The starting design is a 63-residue helical minibinder directed at a sigma-70 family RNA polymerase sigma factor from Pseudomonadota.

Target: MRTEKEKALDTYLAAAARTGDRQALGRLAERWHPRLLAHAYRLTGEKQLAADTAQEAWTDILRDLPSLDNAAAFPAWALRIVSRRCARSIRGRQRHRAGEAALAREERHGAETDNEPETQSEMATIGRAIDELPRRQRAVLALFYTEGLRVAEIAAAMDIAPGTVKTRLMHARNKLRARLEGETT

Starting design: MTRDEKLDELVDLIMEYILASIEESEMDDDEDYVNTLSEKMKKLKDKIKEAYEEYADSVRKSR

Predicted complex (target, then binder):
Amino acid sequence: MRTEKEKALDTYLAAAARTGDRQALGRLAERWHPRLLAHAYRLTGEKQLAADTAQEAWTDILRDLPSLDNAAAFPAWALRIVSRRCARSIRGRQRHRAGEAALAREERHGAETDNEPETQSEMATIGRAIDELPRRQRAVLALFYTEGLRVAEIAAAMDIAPGTVKTRLMHARNKLRARLEGETT
Amino acid sequence: MTRDEKLDELVDLIMEYILASIEESEMDDDEDYVNTLSEKMKKLKDKIKEAYEEYADSVRKSR
Repeated sequence: MRTEKEKALDTYLAAAARTGDRQALGRLAERWHPRLLAHAYRLTGEKQLAADTAQEAWTDILRDLPSLDNAAAFPAWALRIVSRRCARSIRGRQRHRAGEAALAREERHGAETDNEPETQSEMATIGRAIDELPRRQRAVLALFYTEGLRVAEIAAAMDIAPGTVKTRLMHARNKLRARLEGETT
Repeated sequence: MTRDEKLDELVDLIMEYILASIEESEMDDDEDYVNTLSEKMKKLKDKIKEAYEEYADSVRKSR
């Protein structure tokens, strides 16, 4: 999760890079390439496609960064570029395969990990439920819990309504919260 | 922190751990990425243990 200091650094680097500061651009890319790559991987489920998509996204980012009005919006803006390129690739695959969201989830590698004792069984159940989510829905959780984006930023990054983001987060959160309350009550 | 706030922090940490665990399983052929996730998960386990103990203590004190 990004700290407030890290958020301020990202805003500073994006503002400087936007005006042509190549050192700031290099530092911004060092910080953000792993995150953009992870986002592409979460959406595509394939290492090589994610790498190719992230490289294409960087071409777009470098071209369009001077036009970014709000440097603080760099995270959501860059992630949106990745999301759009991933969606294009995923849509192409769906047209080749006759099928629905279930086929899009076919590439999920959710290994069964609940060979564990009873106390870890509820955590494994929740982990399986999250692993069984469509990749786009699971990516919403990752942007919130792992990358520390706010609802509005996730909505922008994923090109979805903020209400949809809130619903996804609320359902996952409430389910885990209820199980934890049940264990300690 | 209130009991609800302690529980919320615990929920956030566990969710981050679950997501990292899923990604570690999916990325088993990328050694550098797997190592990064493994280190993150070790740090999260420690934070989860502490957050769970604080939440559990708050439940006992409310009796």

All structures and outcomes described here are computational predictions, not measurements.

The binder's first helix supplies most of the interface. Its Leu7, Leu10, Val11, Ile14, Met15, Ile18, Leu19 and Ile22 form a nonpolar stripe against a target surface that includes Met123, Ile130, Leu141, Tyr145, Leu176 and Leu180. Acidic binder residues along this helix pair with target arginines. The following loop reaches the target's Tyr41 and Lys47, and the second helix rests on its Thr184.

## Design 1: M15A

The binder's Met15 packs against the target's Ile130, Tyr145 and Ala172. Scoring of M15A places its predicted binding far below that of the running best, the starting design. Alanine reaches only Tyr145, and the binder's Ile14 loses contact with the target's Leu176. The short side chain probably leaves a hydrophobic hollow unfilled.

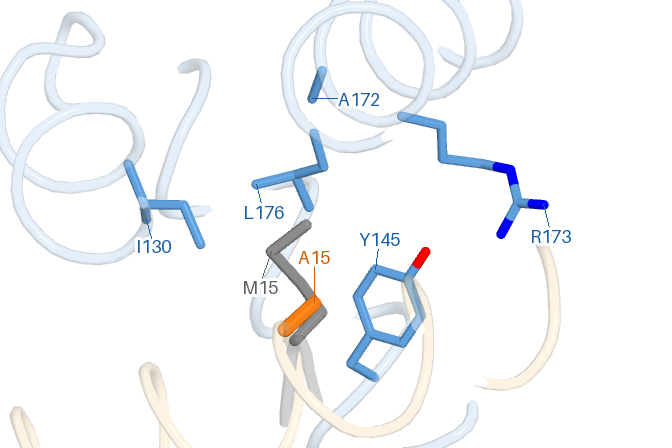
M15A near the target's Ile130, Tyr145 and Ala172, with the old side chain in gray, the new one in orange and target residues in blue. In every panel, a dashed line is a polar contact in that particular model; only those that persist from model to model count as bonds in the text.

## Design 2: E26L

The binder's Glu26 forms salt bridges with the target's Arg135 and Arg138, lies near the like-charged Asp131, and meets Tyr41 through packing and a backbone hydrogen bond. With E26L, predicted binding holds steady. Leucine only grazes the target's Gly45. Relief of the repulsion from Asp131 may offset the lost contacts.

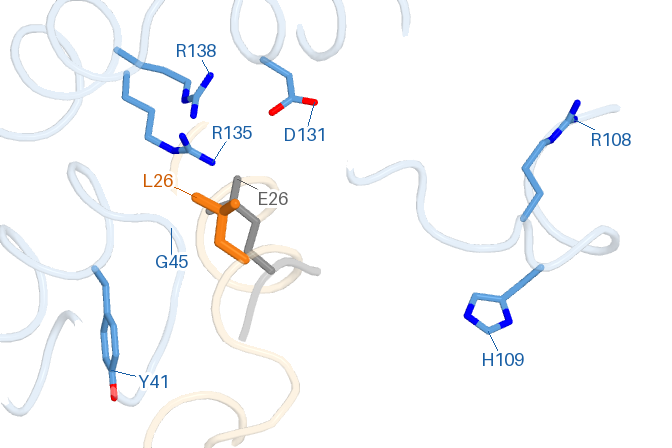
E26L with the target's Tyr41, Gly45, Asp131, Arg135 and Arg138.

## Design 3: E16D

Glu16, on the binder's first helix, makes only glancing contact with the target's Met1, Tyr145 and Thr146. The predicted binding outlook for E16D is strongly negative. Aspartate hydrogen-bonds to the backbone of Met1, and the binder adopts a different pose. Aspartate's lower helix propensity may contribute, but the local contacts do not explain so large a loss.

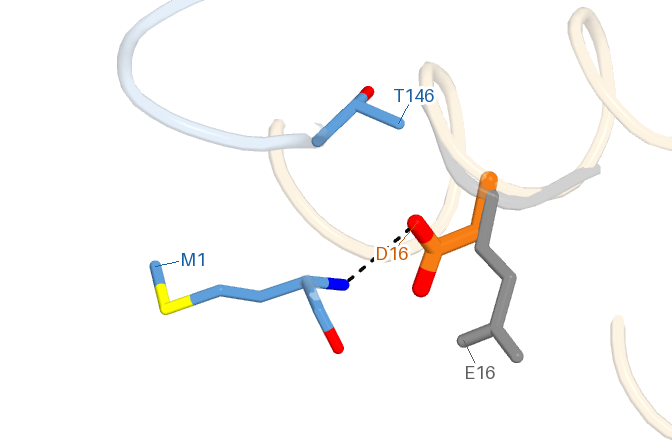
E16D with the target's Met1 and Thr146, the old binder overlaid on the new pose.

## Design 4: Y55N

Tyr55, on the binder's second helix, packs against the target's Thr184 and hydrogen-bonds to it. If Y55N is made, the binder is expected to bind much worse. Asparagine hardly reaches Thr184, and the binder's Tyr52 also loses its contact there. The large ring appears to hold this helix against the target.

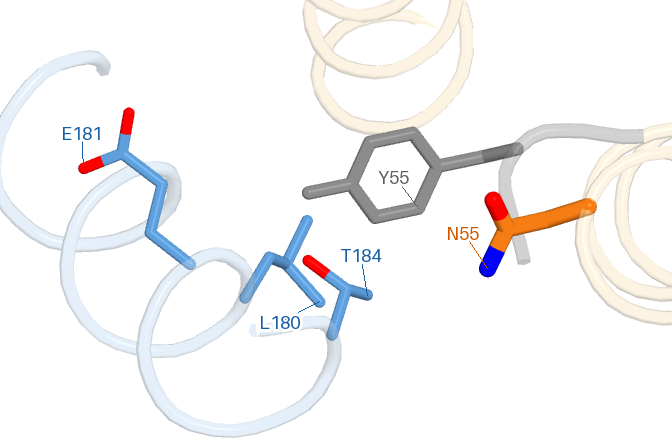
Y55N with the target's Leu180, Glu181 and Thr184.

## Design 5: M15V

The binder's Met15, which spans the target's Ile130, Tyr145 and Ala172, here becomes valine. In the model, M15V greatly impairs binding. Like alanine, valine retains only Tyr145, and contacts gained elsewhere do not compensate. Hydrophobicity alone seems insufficient when the side chain is short.

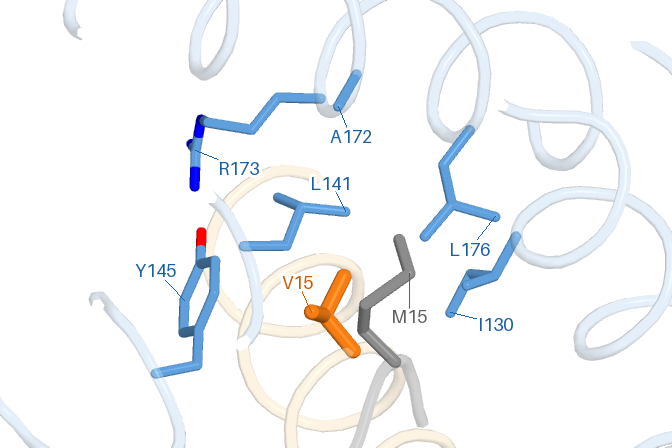
M15V with the target's Ile130, Tyr145, Ala172 and Leu176.

## Design 6: D4N

The binder's Asp4 forms a salt bridge with the target's Arg177 but sits close to its Glu181. D4N scores level with the running best for predicted binding. Asparagine hydrogen-bonds to Arg177, plausibly trading some attraction for the removal of a repulsion.

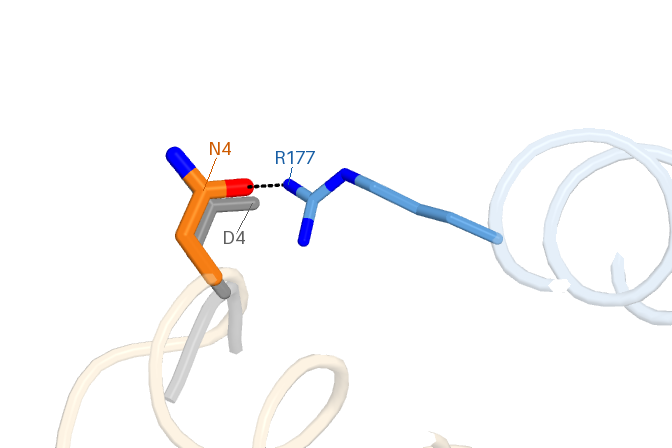
D4N beside the target's Arg177.

## Design 7: E26R

E26R reverses the charge of the binder's Glu26, which pairs with the target's Arg135 and Arg138 near Asp131. We see essentially unchanged binding in the prediction. Arginine forms a salt bridge with Asp131 and hydrogen-bonds to its backbone, but now faces the target arginines. This mixed patch seems to favor neither charge, consistent with its tolerance of leucine.

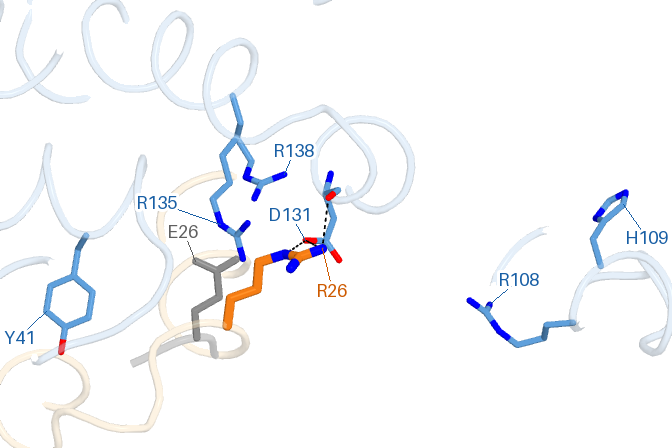
E26R among the target's Tyr41, Asp131, Arg135 and Arg138.

## Design 8: L19F

The binder's Leu19 packs against the target's Leu141 and Tyr145. For L19F, the computed binding outlook is positive, and this design becomes the running best. Phenylalanine keeps those contacts and adds Ile130 and Ala142, suggesting that the ring fills the nonpolar surface more completely. Nearby, the binder's Met15 gains contact with the target's Leu176, while its Ile22 draws away from Ile130 and Asp131.

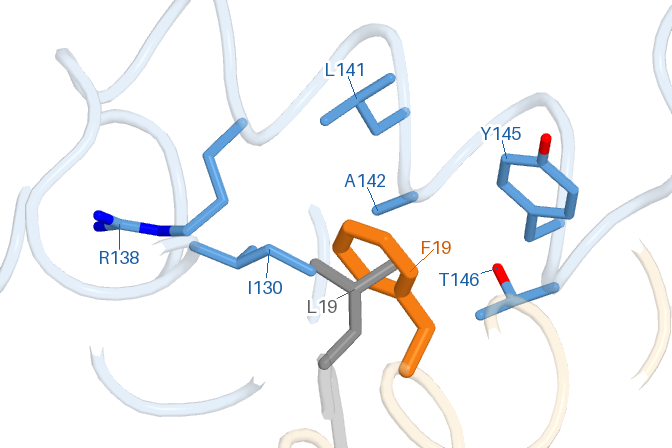
L19F with the target's Ile130, Leu141, Ala142 and Tyr145.

## Design 9: V11A

The binder's Val11 lies against the target's Arg173, Leu176 and Arg177. With V11A added to L19F, the binder is predicted to bind about equally well. Alanine keeps only Leu176, and the binder's Asp8 loses its salt bridge to Arg173. Packing on these flexible arginine side chains may contribute little.

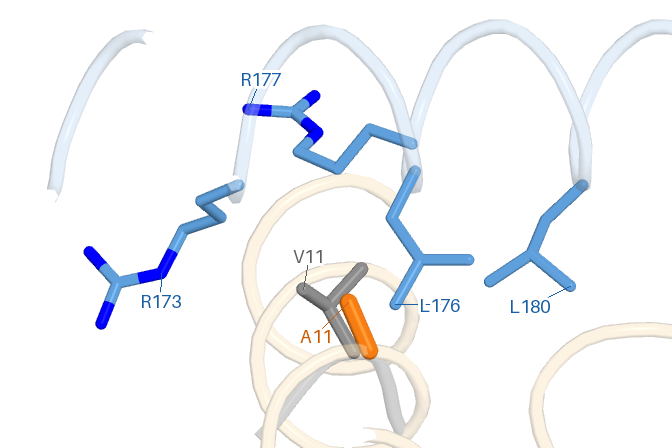
V11A with the target's Arg173, Leu176, Arg177 and Leu180.

## Design 10: I22K

In the running best, the binder's Ile22 only brushes the target's Ile130. Modeling I22K indicates enhanced binding, so the running best now carries L19F+I22K. Lysine packs on Ile130, forms a salt bridge with Asp131 and hydrogen-bonds to the backbone of Gly127. It probably suits this boundary because its methylene groups cover nonpolar surface while its amino group reaches polar partners.

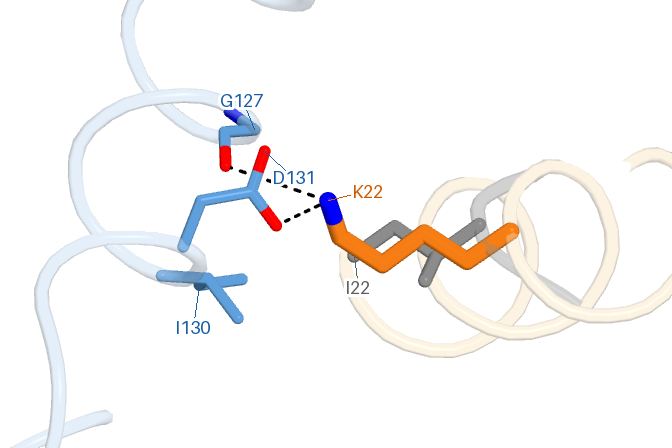
I22K with the target's Gly127, Ile130 and Asp131.

## Design 11: D30F

Asp30, in the binder's loop, now has only slight contact with the target's Pro34. Scoring puts the predicted binding of D30F alongside that of the running best. The ring packs on the target's His33, Pro34 and Leu37, but the binder's Met27 loses Pro34. The new packing may partly replace existing contact.

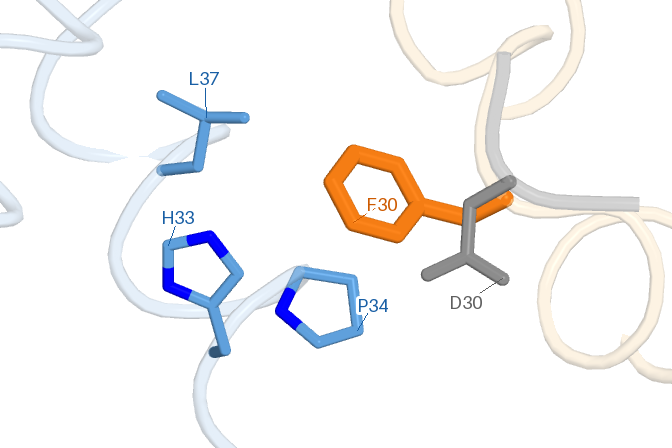
D30F with the target's His33, Pro34 and Leu37.

## Design 12: M27F

The binder's loop residue Met27 packs against the target's Pro34, Leu37 and Ala38 in the running best. Introducing M27F gives looser predicted binding. Phenylalanine keeps Leu37 and Ala38 but loses Pro34, and the binder's Tyr33 separates from the target's Arg35. A rigid ring may follow this surface less well than flexible methionine.

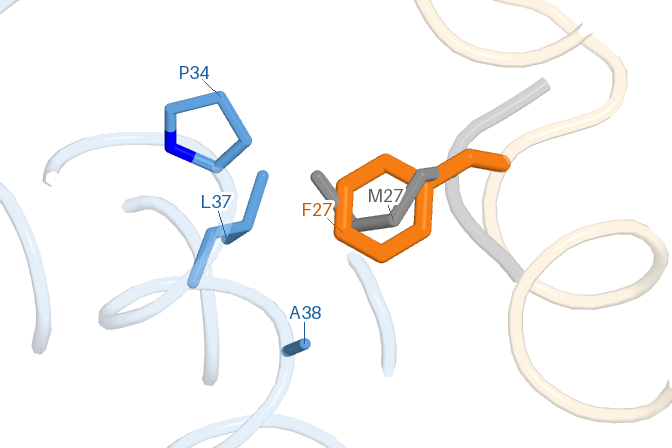
M27F with the target's Pro34, Leu37 and Ala38.

## Design 13: M15F

The binder's Met15 now contacts the target's Ile130, Tyr145, Ala172 and Leu176. The modeled outlook for M15F is neutral. Phenylalanine preserves these contacts and adds Arg173, although the binder's Phe19 loses Tyr145. Together with the alanine and valine results, this suggests that position 15 needs a large nonpolar side chain, with no further benefit from a ring.

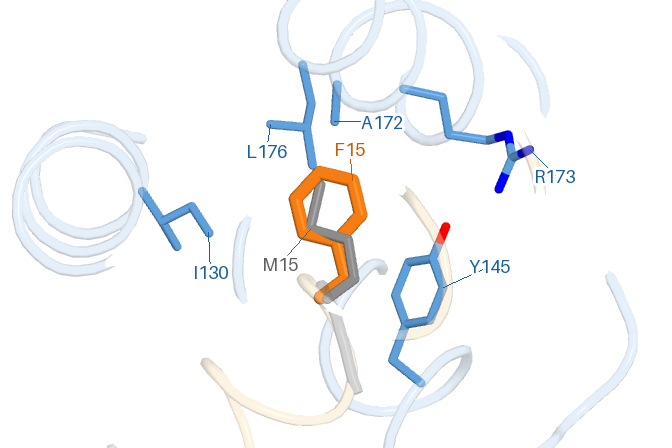
M15F with the target's Ile130, Tyr145, Ala172, Arg173 and Leu176.

## Design 14: D28S

Asp28, in the binder's loop, forms a salt bridge with the target's Lys47. If D28S is made, binding is expected to stay about the same. Serine scarcely contacts Lys47, while the binder's Glu26 gains a salt bridge to the target's Arg42, which may compensate.

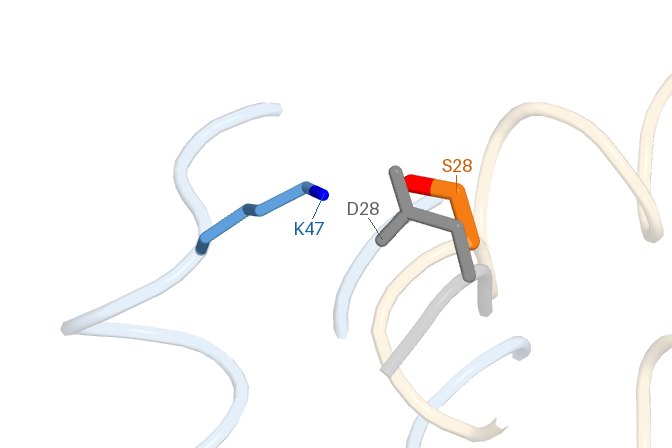
D28S beside the target's Lys47.

## Design 15: D4S

The binder's Asp4 still pairs with the target's Arg177, close to Glu181. As modeled, D4S leaves binding largely unaffected. Serine, like asparagine, hydrogen-bonds to Arg177, so a neutral polar group appears sufficient here.

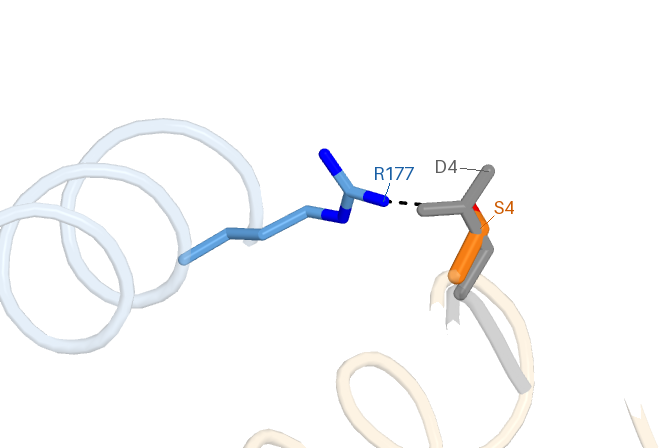
D4S beside the target's Arg177.

## Design 16: E23S

The binder's Glu23 packs on the target's Ala38 and forms a salt bridge with Arg42, near the like-charged Glu147. E23S ranks below the running best in predicted binding. Serine hydrogen-bonds to Arg42 and Thr146, and the binder's Glu26 picks up a salt bridge to Arg42. These contacts apparently do not replace glutamate's charge and reach at this position.

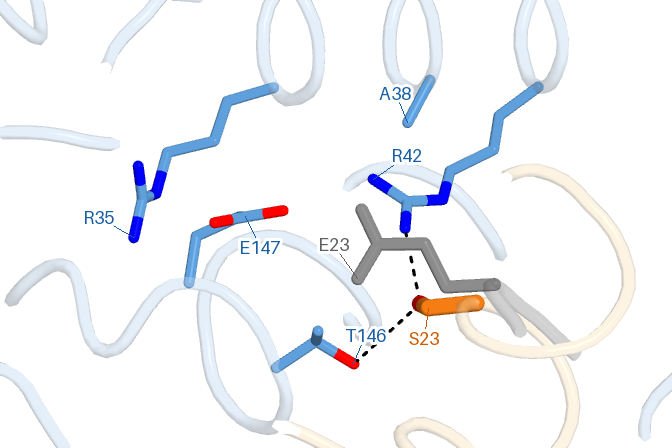
E23S with the target's Ala38, Arg42, Thr146 and Glu147.

## Design 17: I48L

Ile48, on the binder's second helix, packs against the target's Met123. Introducing I48L yields steady binding in the model. Leucine keeps that contact, so either isomer seems adequate, although the binder's Met15 loses contact with the target's Ile130.

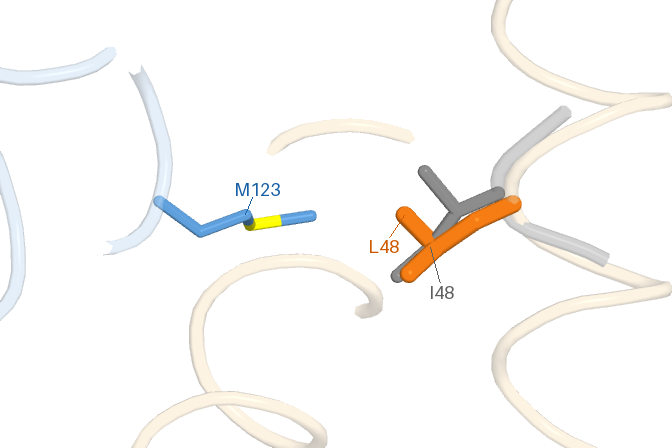
I48L beside the target's Met123.

## Design 18: R63H

The binder's C-terminal Arg63 makes only marginal contact with the target's Thr185. The predicted outlook for R63H is neutral. Histidine has no persistent target contact, consistent with a terminus that contributes little.

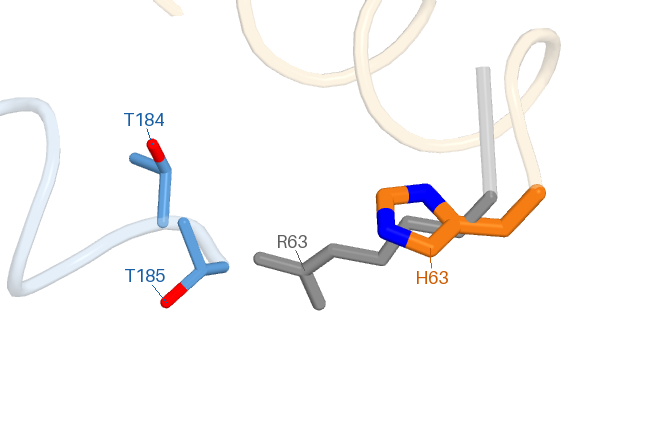
R63H with the target's Thr184 and Thr185.

## The best design

The best design overall carries L19F+I22K. It is predicted to bind better than the starting design, and its interface is modeled with confidence.

Final sequence: MTRDEKLDELVDLIMEYIFASKEESEMDDDEDYVNTLSEKMKKLKDKIKEAYEEYADSVRKSR

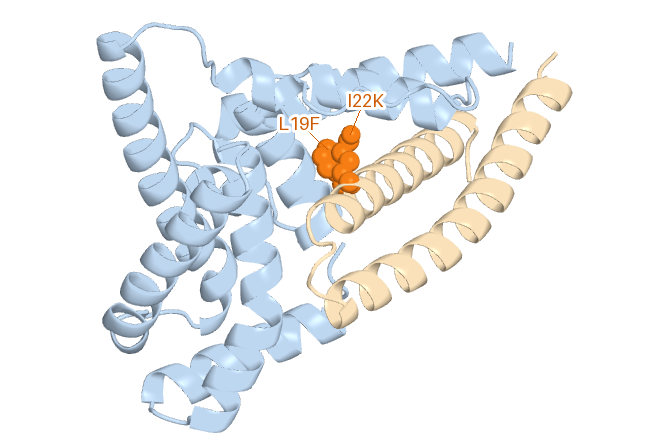
The final complex, with the target in pale blue, the binder in pale orange and the side chains changed by L19F+I22K as orange spheres.

## What the target favors

The predictions favor a helix with large nonpolar side chains facing the target's Ile130 and Tyr145: methionine or phenylalanine at binder position 15, and phenylalanine at 19. The binder's Leu7, Leu10, Ile14 and Ile18 extend this stripe but are untested, while position 11 tolerates alanine. Around the stripe, the predictions favor Lys22 toward the target's Asp131, Glu23 toward Arg42, flexible Met27 against Pro34, Leu37 and Ala38, and Tyr55 against Thr184.

The substitutions to avoid, by the same predictions, are alanine or valine at binder position 15, aspartate at 16 and asparagine at 55, and less severely serine at 23 and phenylalanine at 27. Positions 4, 26, 28, 30, 48 and 63 accept the substitutions tried without clear gain, so an added salt bridge or ring contact does not by itself imply tighter predicted binding.